The target is a phage tail fiber protein from Bosea sp. Root670.

Target sequence: MANLTSYARKKLGDHLVGHAAWTMPSPVYLALFTADPGLSGSFAAEVAGGDYARVNISAALSDADPTSGLIVNSTIITFPTPSASWGVVSHVGLCDAAAAGNLLTRQPLSVARLISSGDPFMLLEGQIQFSFA

Starting antibody Fv, with heavy chain (HC) and light chain (LC) each numbered sequentially: VH: EVQLQESGPSLVKPSQTLSLTCSVTGDSVTRFKWSWIRKFPGNKLEYMGYIVSRRGNDYHPSLKSRISITRDTSKNQYYLQLNSVTTEDTATYYCARSYNGYWGQGTSVTVSS VL: DIVLTQSPATLSVTPGDSVSLSCRASQSVYFALHWYQQKSHESPRLLIKYADQLMSGIPSRFSGSGSGTDFTLSINSVETEDFGMYFCQQNLQPPSTFGGGTKLEIK

Folding the sequences together gives this model.
């Protein structure tokens, strides 16, 4: 359950033990952060302004591998072109809504990246993975 | 080693449905992106579409009304259906895992009455 | 759709020559440009992914360069096994598209 937020841990836990059903998030979105959103799933460090928007990645994600449970992005994920600096993006997270909503998972980028005006930000095939061990 | 093999008819009559199967060994069709690509006479390649997941299909806009790409994870196969074919659908059809460039051998399909 | 224009359409060379094949995109594809080789009666073979990443098992005489709209595949000292068709492909924006190809043939 690494990378899951408190919200996702509770929803998944209650569902797995048969106490409360959890409705599948659909669609799911990828959000960018300038700091770790933490276990609480805070949006305080989410990128804002500069034409930033979360990206619907539901169609980009593989199904879970039947043995390892691994999920990867099997298509390139491209964010809108920034019209102003988005700052140094260090983390990404999976959300259940295009705005607001709940953060489900968070993870660091392998290398934090300064995203300047006019610099497209994209994640190549395989660069985002979800595993639940 | 990942291997892909196309199978299906080599001759289809106009207005019928072309159905092809891609058999995959060395990987699971639940992983990555699984594509159908065709090569027309004259060496023109067209990316027809792909399947990524239960929620992830995409099709070339010109084919969207008559194409379907599906999979059967228990058989580790994925499929192409192309409805209402015409002679313009005559091509060599390839299945492919675009990530790392694994392609089948290709199967030649002629559409003619 | 993003159009990929390959030039020249045909390139006639003698083994040992060094050559460059061009692919130009109608709009930026950043680094999402890939090169394939297809010999007669064979399936396409991925040579280079993401503009300049040489695939395992591909001879080092092949190299790729470029970003944005202008891309080049270079073959240093062409060998007889290199003759055939070369295609570029972009996978940044659906639908994924291919160039019209460059035929590399013996002079």
């Amino acid at each position: 359950m690494a990378n899951l937020t408190s919200y996702a841990r509770k929803k998944l836990g209650d569902h797995l033990v048969g106490h409360a059903a959890w409705t599948m998030p659909s669609p799911v979105y990828l959000a960018l952060f300038t700091a770790d959103p933490g276990l609480s799933g805070s949006f305080a460090a989410e990128v804002a302004g500069g034409d930033y928007a979360r990206v619907n990645i539901s169609a980009a994600l593989s199904d879970a591998d039947p043995t390892s449970g691994l999920i990867v992005n099997s298509t390139i994920i491209t964010f809108p072109t920034p019209s102003a600096s988005w700052g140094v993006v260090s983390h990404v997270g999976l959300c259940d809504a295009a705005a607001a909503g709940n953060l489900l998972t968070r993870q660091p980028l392998s290398v934090a990246r300064l995203i300047s005006s006019g610099d497209p930000f994209m994640l190549l095939e395989g660069q985002i993975q979800f595993s639940f061990a | 080693e990942v291997q892909l093999q196309e199978s299906g008819p080599s001759l289809v009559k106009p207005s019928q449905t072309l159905s092809l199967t891609c058999s995959v060994t060395g990987d699971s069709v639940t992983r990555f992106k699984w594509s159908w690509i065709r090569k027309f006479p004259g060496n023109k390649l067209e990316y027809m579409g792909y399947i990524v997941s239960r929620r992830g299909n995409d099709y070339h806009p010109s084919l969207k009304s008559r194409i379907s790409i599906t999979r059967d994870t228990s058989k580790n196969q994925y499929y192409l259906q192309l409805n209402s074919v015409t002679t313009e659908d005559t091509a060599t059809y390839y299945c492919a895992r675009s990530y790392n460039g694994y392609w089948g051998q290709g199967t030649s399909v002629t559409v003619s009455s | 759709d993003i159009v990929l224009t390959q030039s020249p359409a045909t390139l006639s060379v003698t083994p040992g020559d060094s050559v460059s094949l061009s692919c130009r995109a109608s709009q930026s594809v950043y680094f999402a440009l890939h090169w394939y080789q297809q010999k007669s009666h064979e399936s396409p073979r991925l040579l280079i992914k993401y503009a300049d990443q040489l695939m395992s098992g591909i001879p080092s005489r092949f190299s790729g360069s470029g970003s944005g709209t202008d891309f080049t595949l270079s073959i240093n000292s062409v060998e007889t096994e290199d003759f055939g068709m070369y295609f570029c492909q972009q996978n940044l924006q659906p639908p994924s598209t291919f160039g019209g190809g460059t035929k590399l043939e013996i002079k």

All structures and binding changes here are computed, and none has been checked by measurement.

## Design 1

What does HC R54K do in CDR-H2? Predicted binding stays about the same. Lysine keeps the backbone hydrogen bond that HC Arg54 makes to target Asp63 and also rests against that residue. Both side chains are long and positive, so they plausibly suit this acidic spot equally. The starting design remains the template.

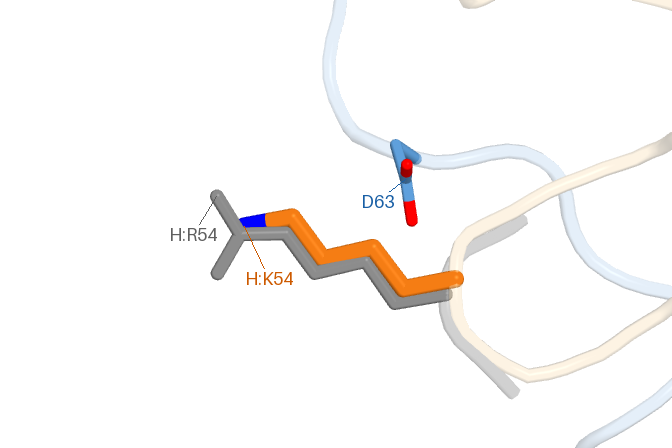
HC R54K beside target Asp63, with the old side chain gray, the new one orange and target residues blue. Here and below, any dashes link polar atoms that lie close in one sampled model; the description keeps to bonds found in a majority of the models.

## Design 2

How does HC T30W fare in CDR-H1? It makes no real difference in silico. HC Thr30 lies against target Pro66, while tryptophan also covers Ala64 and Asp65. Extra coverage of this partly polar loop apparently adds little, and the template is unchanged.

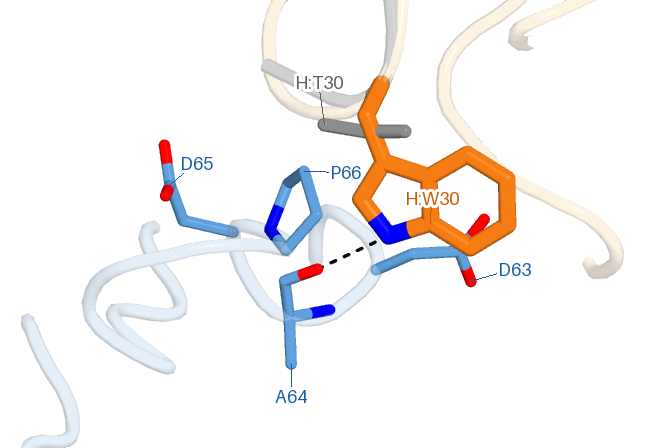
HC T30W near target Asp63, Ala64, Asp65 and Pro66.

## Design 3

What about HC T30K+F32Y with LC L92N? This design is far less likely to bind, by the model, and is dropped. In the template, HC Thr30 meets target Pro66, the HC Phe32 backbone hydrogen-bonds to Ser74, and LC Leu92 grazes Ile76, Thr78 and Met122. The mutant cannot be placed reliably, so the cause is unclear.

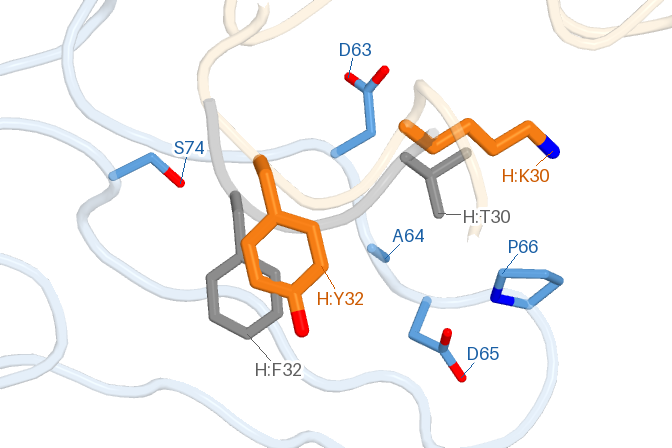
HC T30K+F32Y near target Asp65, Pro66 and Ser74.

## Design 4

What follows from HC S53R+Y99G with LC Y30S? The set is predicted to diminish binding sharply, and the template stands. HC Ser53 hydrogen-bonds to the target's Leu61 backbone, HC Tyr99 leans on Glu125, and LC Tyr30 covers Pro120 and Met122. No dependable binding geometry emerges afterward. Lost aromatic surface or crowding by arginine could be responsible.

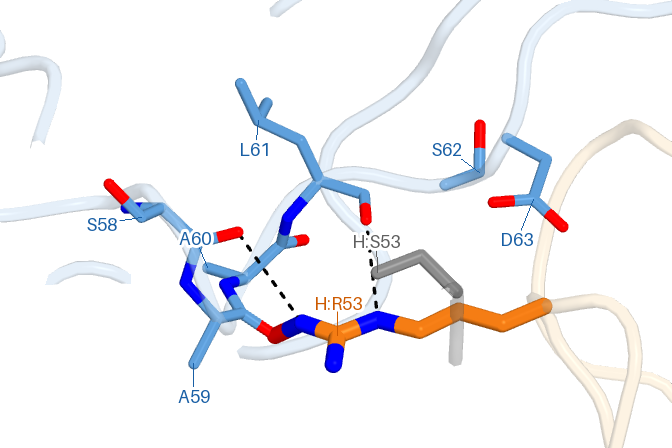
HC S53R near target Leu61, Ser62 and Asp63.

## Design 5

What is the effect of HC R31L in CDR-H1? It is predicted to boost binding and becomes the template. HC Arg31 lies against target Asp65, whereas leucine keeps that contact and reaches Leu70 and Val72, hydrophobic neighbors that likely suit it better than a charged group. Nearby, HC Ser28 gains a hydrogen bond to Asp65, and HC Thr30 settles against Asp63 and Asp65.

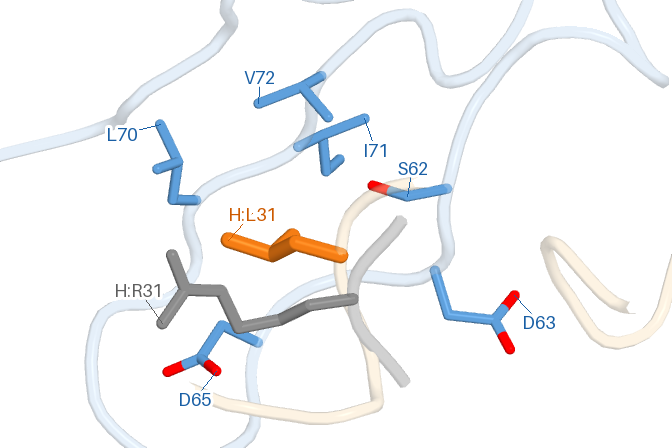
HC R31L near target Asp65, Leu70 and Val72.

## Design 6

How does HC L31R+K33R+V52A compare? It underperforms badly in silico and is set aside. The mutations alter HC Leu31's hydrophobic contacts, HC Lys33's salt bridge to target Glu125 and HC Val52's packing on Ser74, leaving the complex poorly defined. The starting design docks with HC Arg31, so that reversion alone probably cannot explain this.

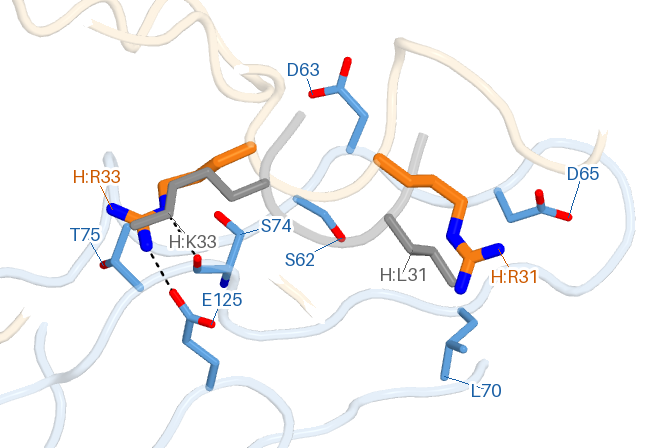
HC L31R+K33R near target Asp65, Leu70, Ser74 and Glu125.

## Design 7

What does HC L31Y do alone? It is expected to hurt greatly, so leucine stays. HC Leu31 nestles against target Asp65, Leu70 and Val72, but with tyrosine the model finds no convincing fit. A broad, rigid ring may be the wrong shape for a site that accepts leucine or flexible arginine.

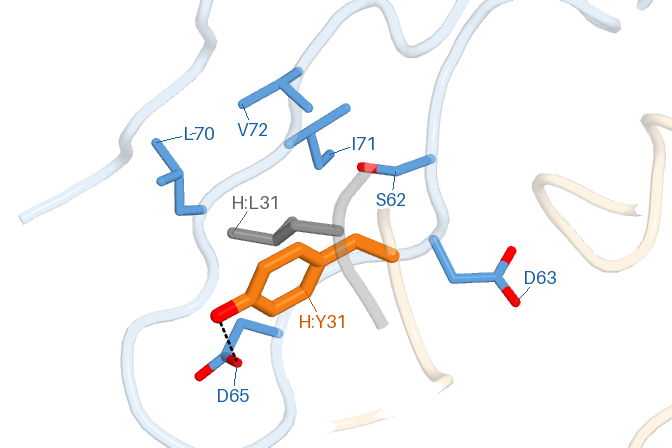
HC L31Y near target Asp65, Leu70 and Val72.

## Design 8

What happens with HC S28N+L31D+F32M? Binding becomes much less likely, by the model, and the template is retained. These CDR-H1 positions normally engage target Asp65, Leu70, Val72 and Ser74, but their new placement is uncertain. HC Asp31 would put negative charge beside Asp65 and hydrophobic side chains, a plausible but unisolated cause.

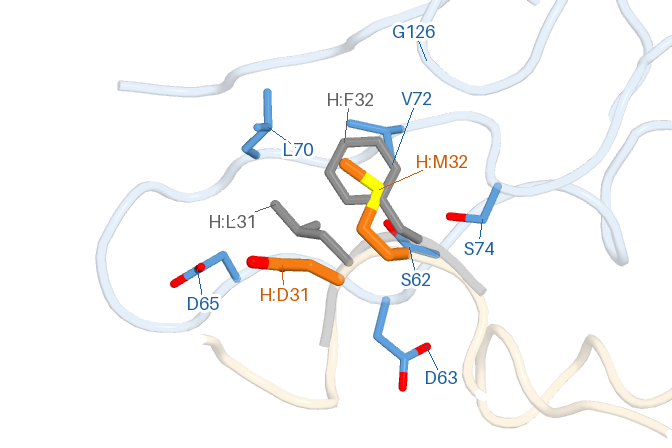
HC L31D+F32M near target Asp65, Leu70, Val72 and Ser74.

## Design 9

How does HC F32Y with LC A32V+N91V fare? It outperforms the template in silico and replaces it. HC Tyr32 keeps phenylalanine's packing on target Val72 and backbone hydrogen bond to Ser74. LC Ala32 only brushes Ile76, whereas valine presses on Met122, as LC Leu92 now does too. LC Val91 stays marginal, and HC Tyr99 gains a backbone hydrogen bond to Glu125. Better hydrophobic packing around Met122 may contribute, though the mutations share the credit.

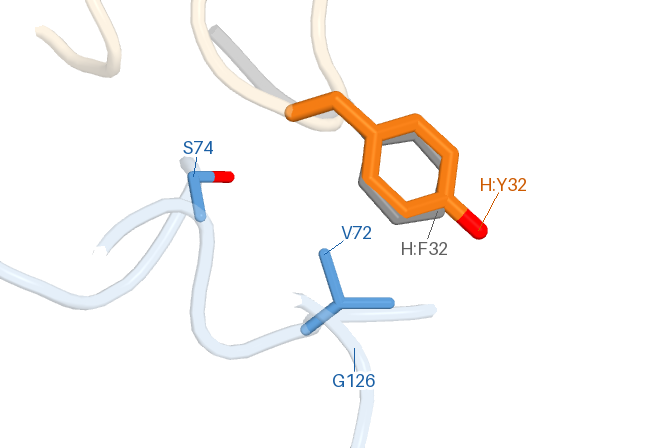
HC F32Y near target Val72, Ser74 and Gly126.

## Design 10

What comes of HC Y32F with LC L92Y+P94D? Predicted binding is essentially level, so nothing is adopted. HC Phe32 preserves the contacts with target Val72 and Ser74, suggesting that the hydroxyl matters little. In CDR-L3, LC Tyr92 meets Met122 as leucine does, and neither residue at LC 94 steadily touches the target.

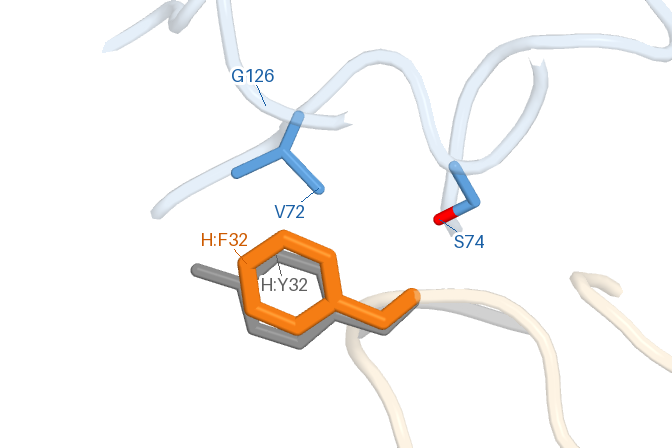
HC Y32F near target Val72, Ser74 and Gly126.

## Design 11

And HC T30S+Y50F+R54V? The combination is expected to hurt and is not kept. HC Ser30 only skims the target loop where threonine packs on Asp63, Asp65 and Pro66. HC Val54 keeps the backbone hydrogen bond to Asp63 but loses the salt bridge that arginine makes in this template. HC Phe50 still meets Thr75, so the other two mutations are likelier causes.

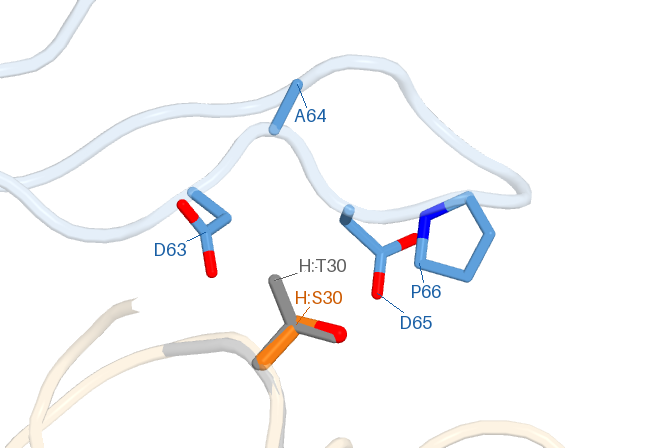
HC T30S near target Asp63, Asp65 and Pro66.

## Design 12

What does LC L92Y do by itself? The model sees little change, and the template stays. Leucine and tyrosine both lie against target Met122, and either apparently offers enough nonpolar surface for its side chain.

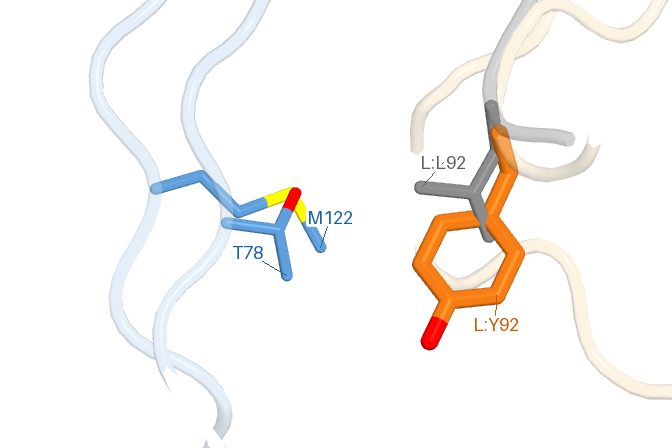
LC L92Y near target Thr78 and Met122.

## Design 13

How does HC S28K+K33A with LC Y30M compare? It is predicted to diminish binding and is discarded. HC Lys28 trades serine's hydrogen bond to target Asp65 for a salt bridge and hydrogen-bonds to Thr67, while LC Met30 still covers Pro120 and Met122. However, HC Ala33 loses the Glu125 salt bridge. CDR-H1 also shifts: HC Leu31 and Tyr32 leave Val72, and the Ser74 hydrogen bond passes from Tyr32 to Leu31. These losses seem to outweigh the gains.

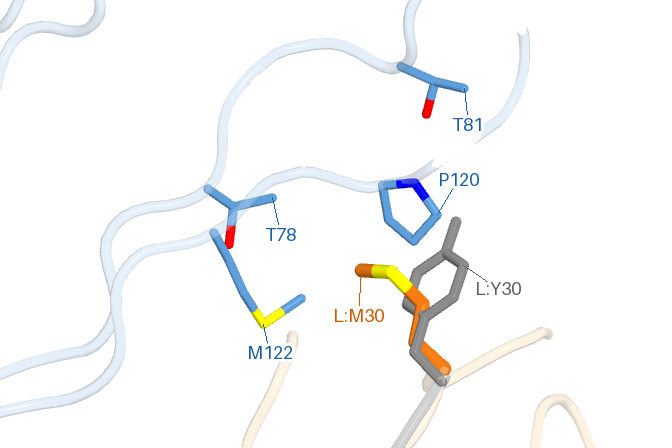
LC Y30M near target Pro120 and Met122.

## Design 14

What about HC L31F+Y50L+R55K? It falls far behind in silico, leaving the template in place. There, HC Leu31 contacts target Leu70 and Val72, HC Tyr50 meets Thr75, and HC Arg55 hydrogen-bonds to Ser26. The mutant has no trustworthy docked arrangement. The ring at HC 31 is a suspect, given the tyrosine result, but the other mutations may contribute.

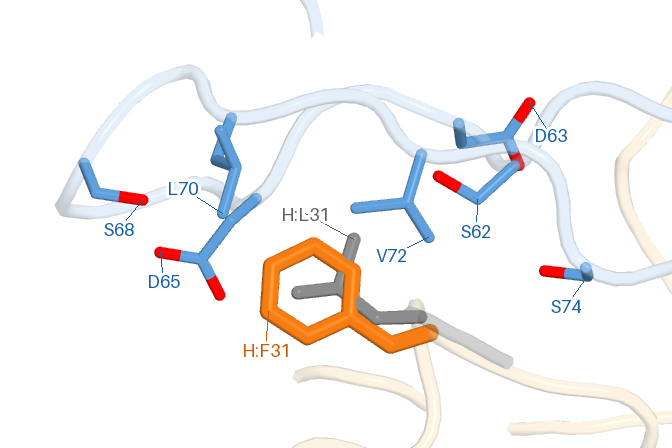
HC L31F near target Asp65, Leu70 and Val72.

## Design 15

What results from HC N57I with LC L92Y+P94T? This set is expected to help and becomes the template. LC Tyr92 keeps leucine's contact with target Met122, while HC 57 in CDR-H2 and LC 94 in CDR-L3 make no lasting target contact before or after. Since LC L92Y alone is neutral, the gain presumably involves the other mutations, but the contacts do not explain it.

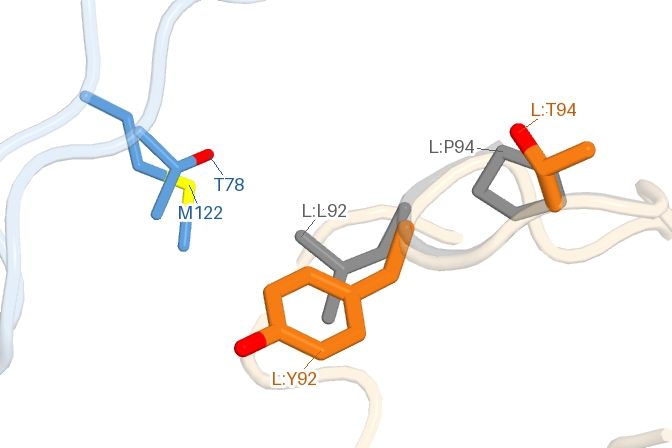
LC L92Y+P94T with target Thr78 and Met122.

## Design 16

How does HC R54Y+S98Y+Y99N fare? It is far less likely to bind, by the model, and is not adopted. HC Tyr54 retains the backbone hydrogen bond to target Asp63 but loses arginine's packing and salt bridge. In CDR-H3, HC Tyr98 gives up serine's hydrogen bond to Glu125, and HC Asn99 hydrogen-bonds to Glu125 without tyrosine's packing. Weakening both acidic sites together probably explains the drop.

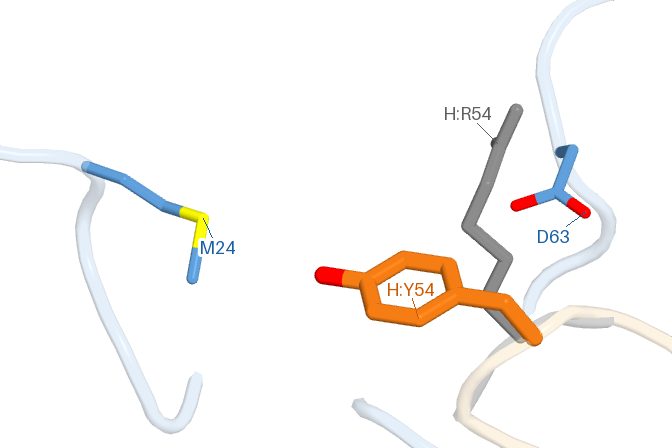
HC R54Y near target Met24 and Asp63.

## What the target favors

Design 15 is the best overall and far outperforms the start in silico. It carries HC R31L+F32Y+N57I and LC A32V+N91V+L92Y+P94T.

Final sequence: VH: EVQLQESGPSLVKPSQTLSLTCSVTGDSVTLYKWSWIRKFPGNKLEYMGYIVSRRGIDYHPSLKSRISITRDTSKNQYYLQLNSVTTEDTATYYCARSYNGYWGQGTSVTVSS VL: DIVLTQSPATLSVTPGDSVSLSCRASQSVYFVLHWYQQKSHESPRLLIKYADQLMSGIPSRFSGSGSGTDFTLSINSVETEDFGMYFCQQVYQTPSTFGGGTKLEIK

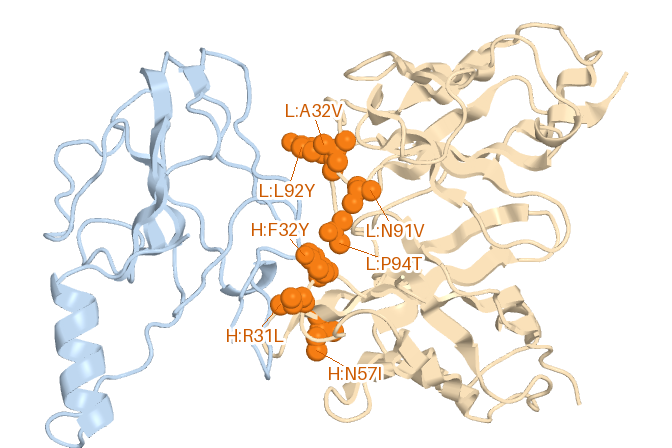
The final complex, with the target pale blue, the binder pale orange and side chains that differ from the start as orange spheres.

The predictions favor positive and hydrogen-bonding partners for the target's acidic residues. Asp63 pairs with HC Arg54, where lysine also serves, and framework HC Arg71. Glu125 is held by HC Lys33, Ser98 and Tyr99, and Asp65 by HC Ser28 and Thr30.

The target's hydrophobic patches favor nonpolar side chains of fitting shape. The clearest case is leucine at HC 31 against Leu70 and Val72, beside phenylalanine or tyrosine at HC 32. LC Tyr30, Val32 and either leucine or tyrosine at LC 92 surround Met122, while LC Phe31 and Tyr50 cover Leu124.

The model argues against tyrosine at HC 31. With less certainty, because these mutations come in groups, it also disfavors phenylalanine or aspartate there and removing the positive charge at HC 33 or HC 54. Extra bulk at HC 30 or LC 92 brings no predicted gain by itself.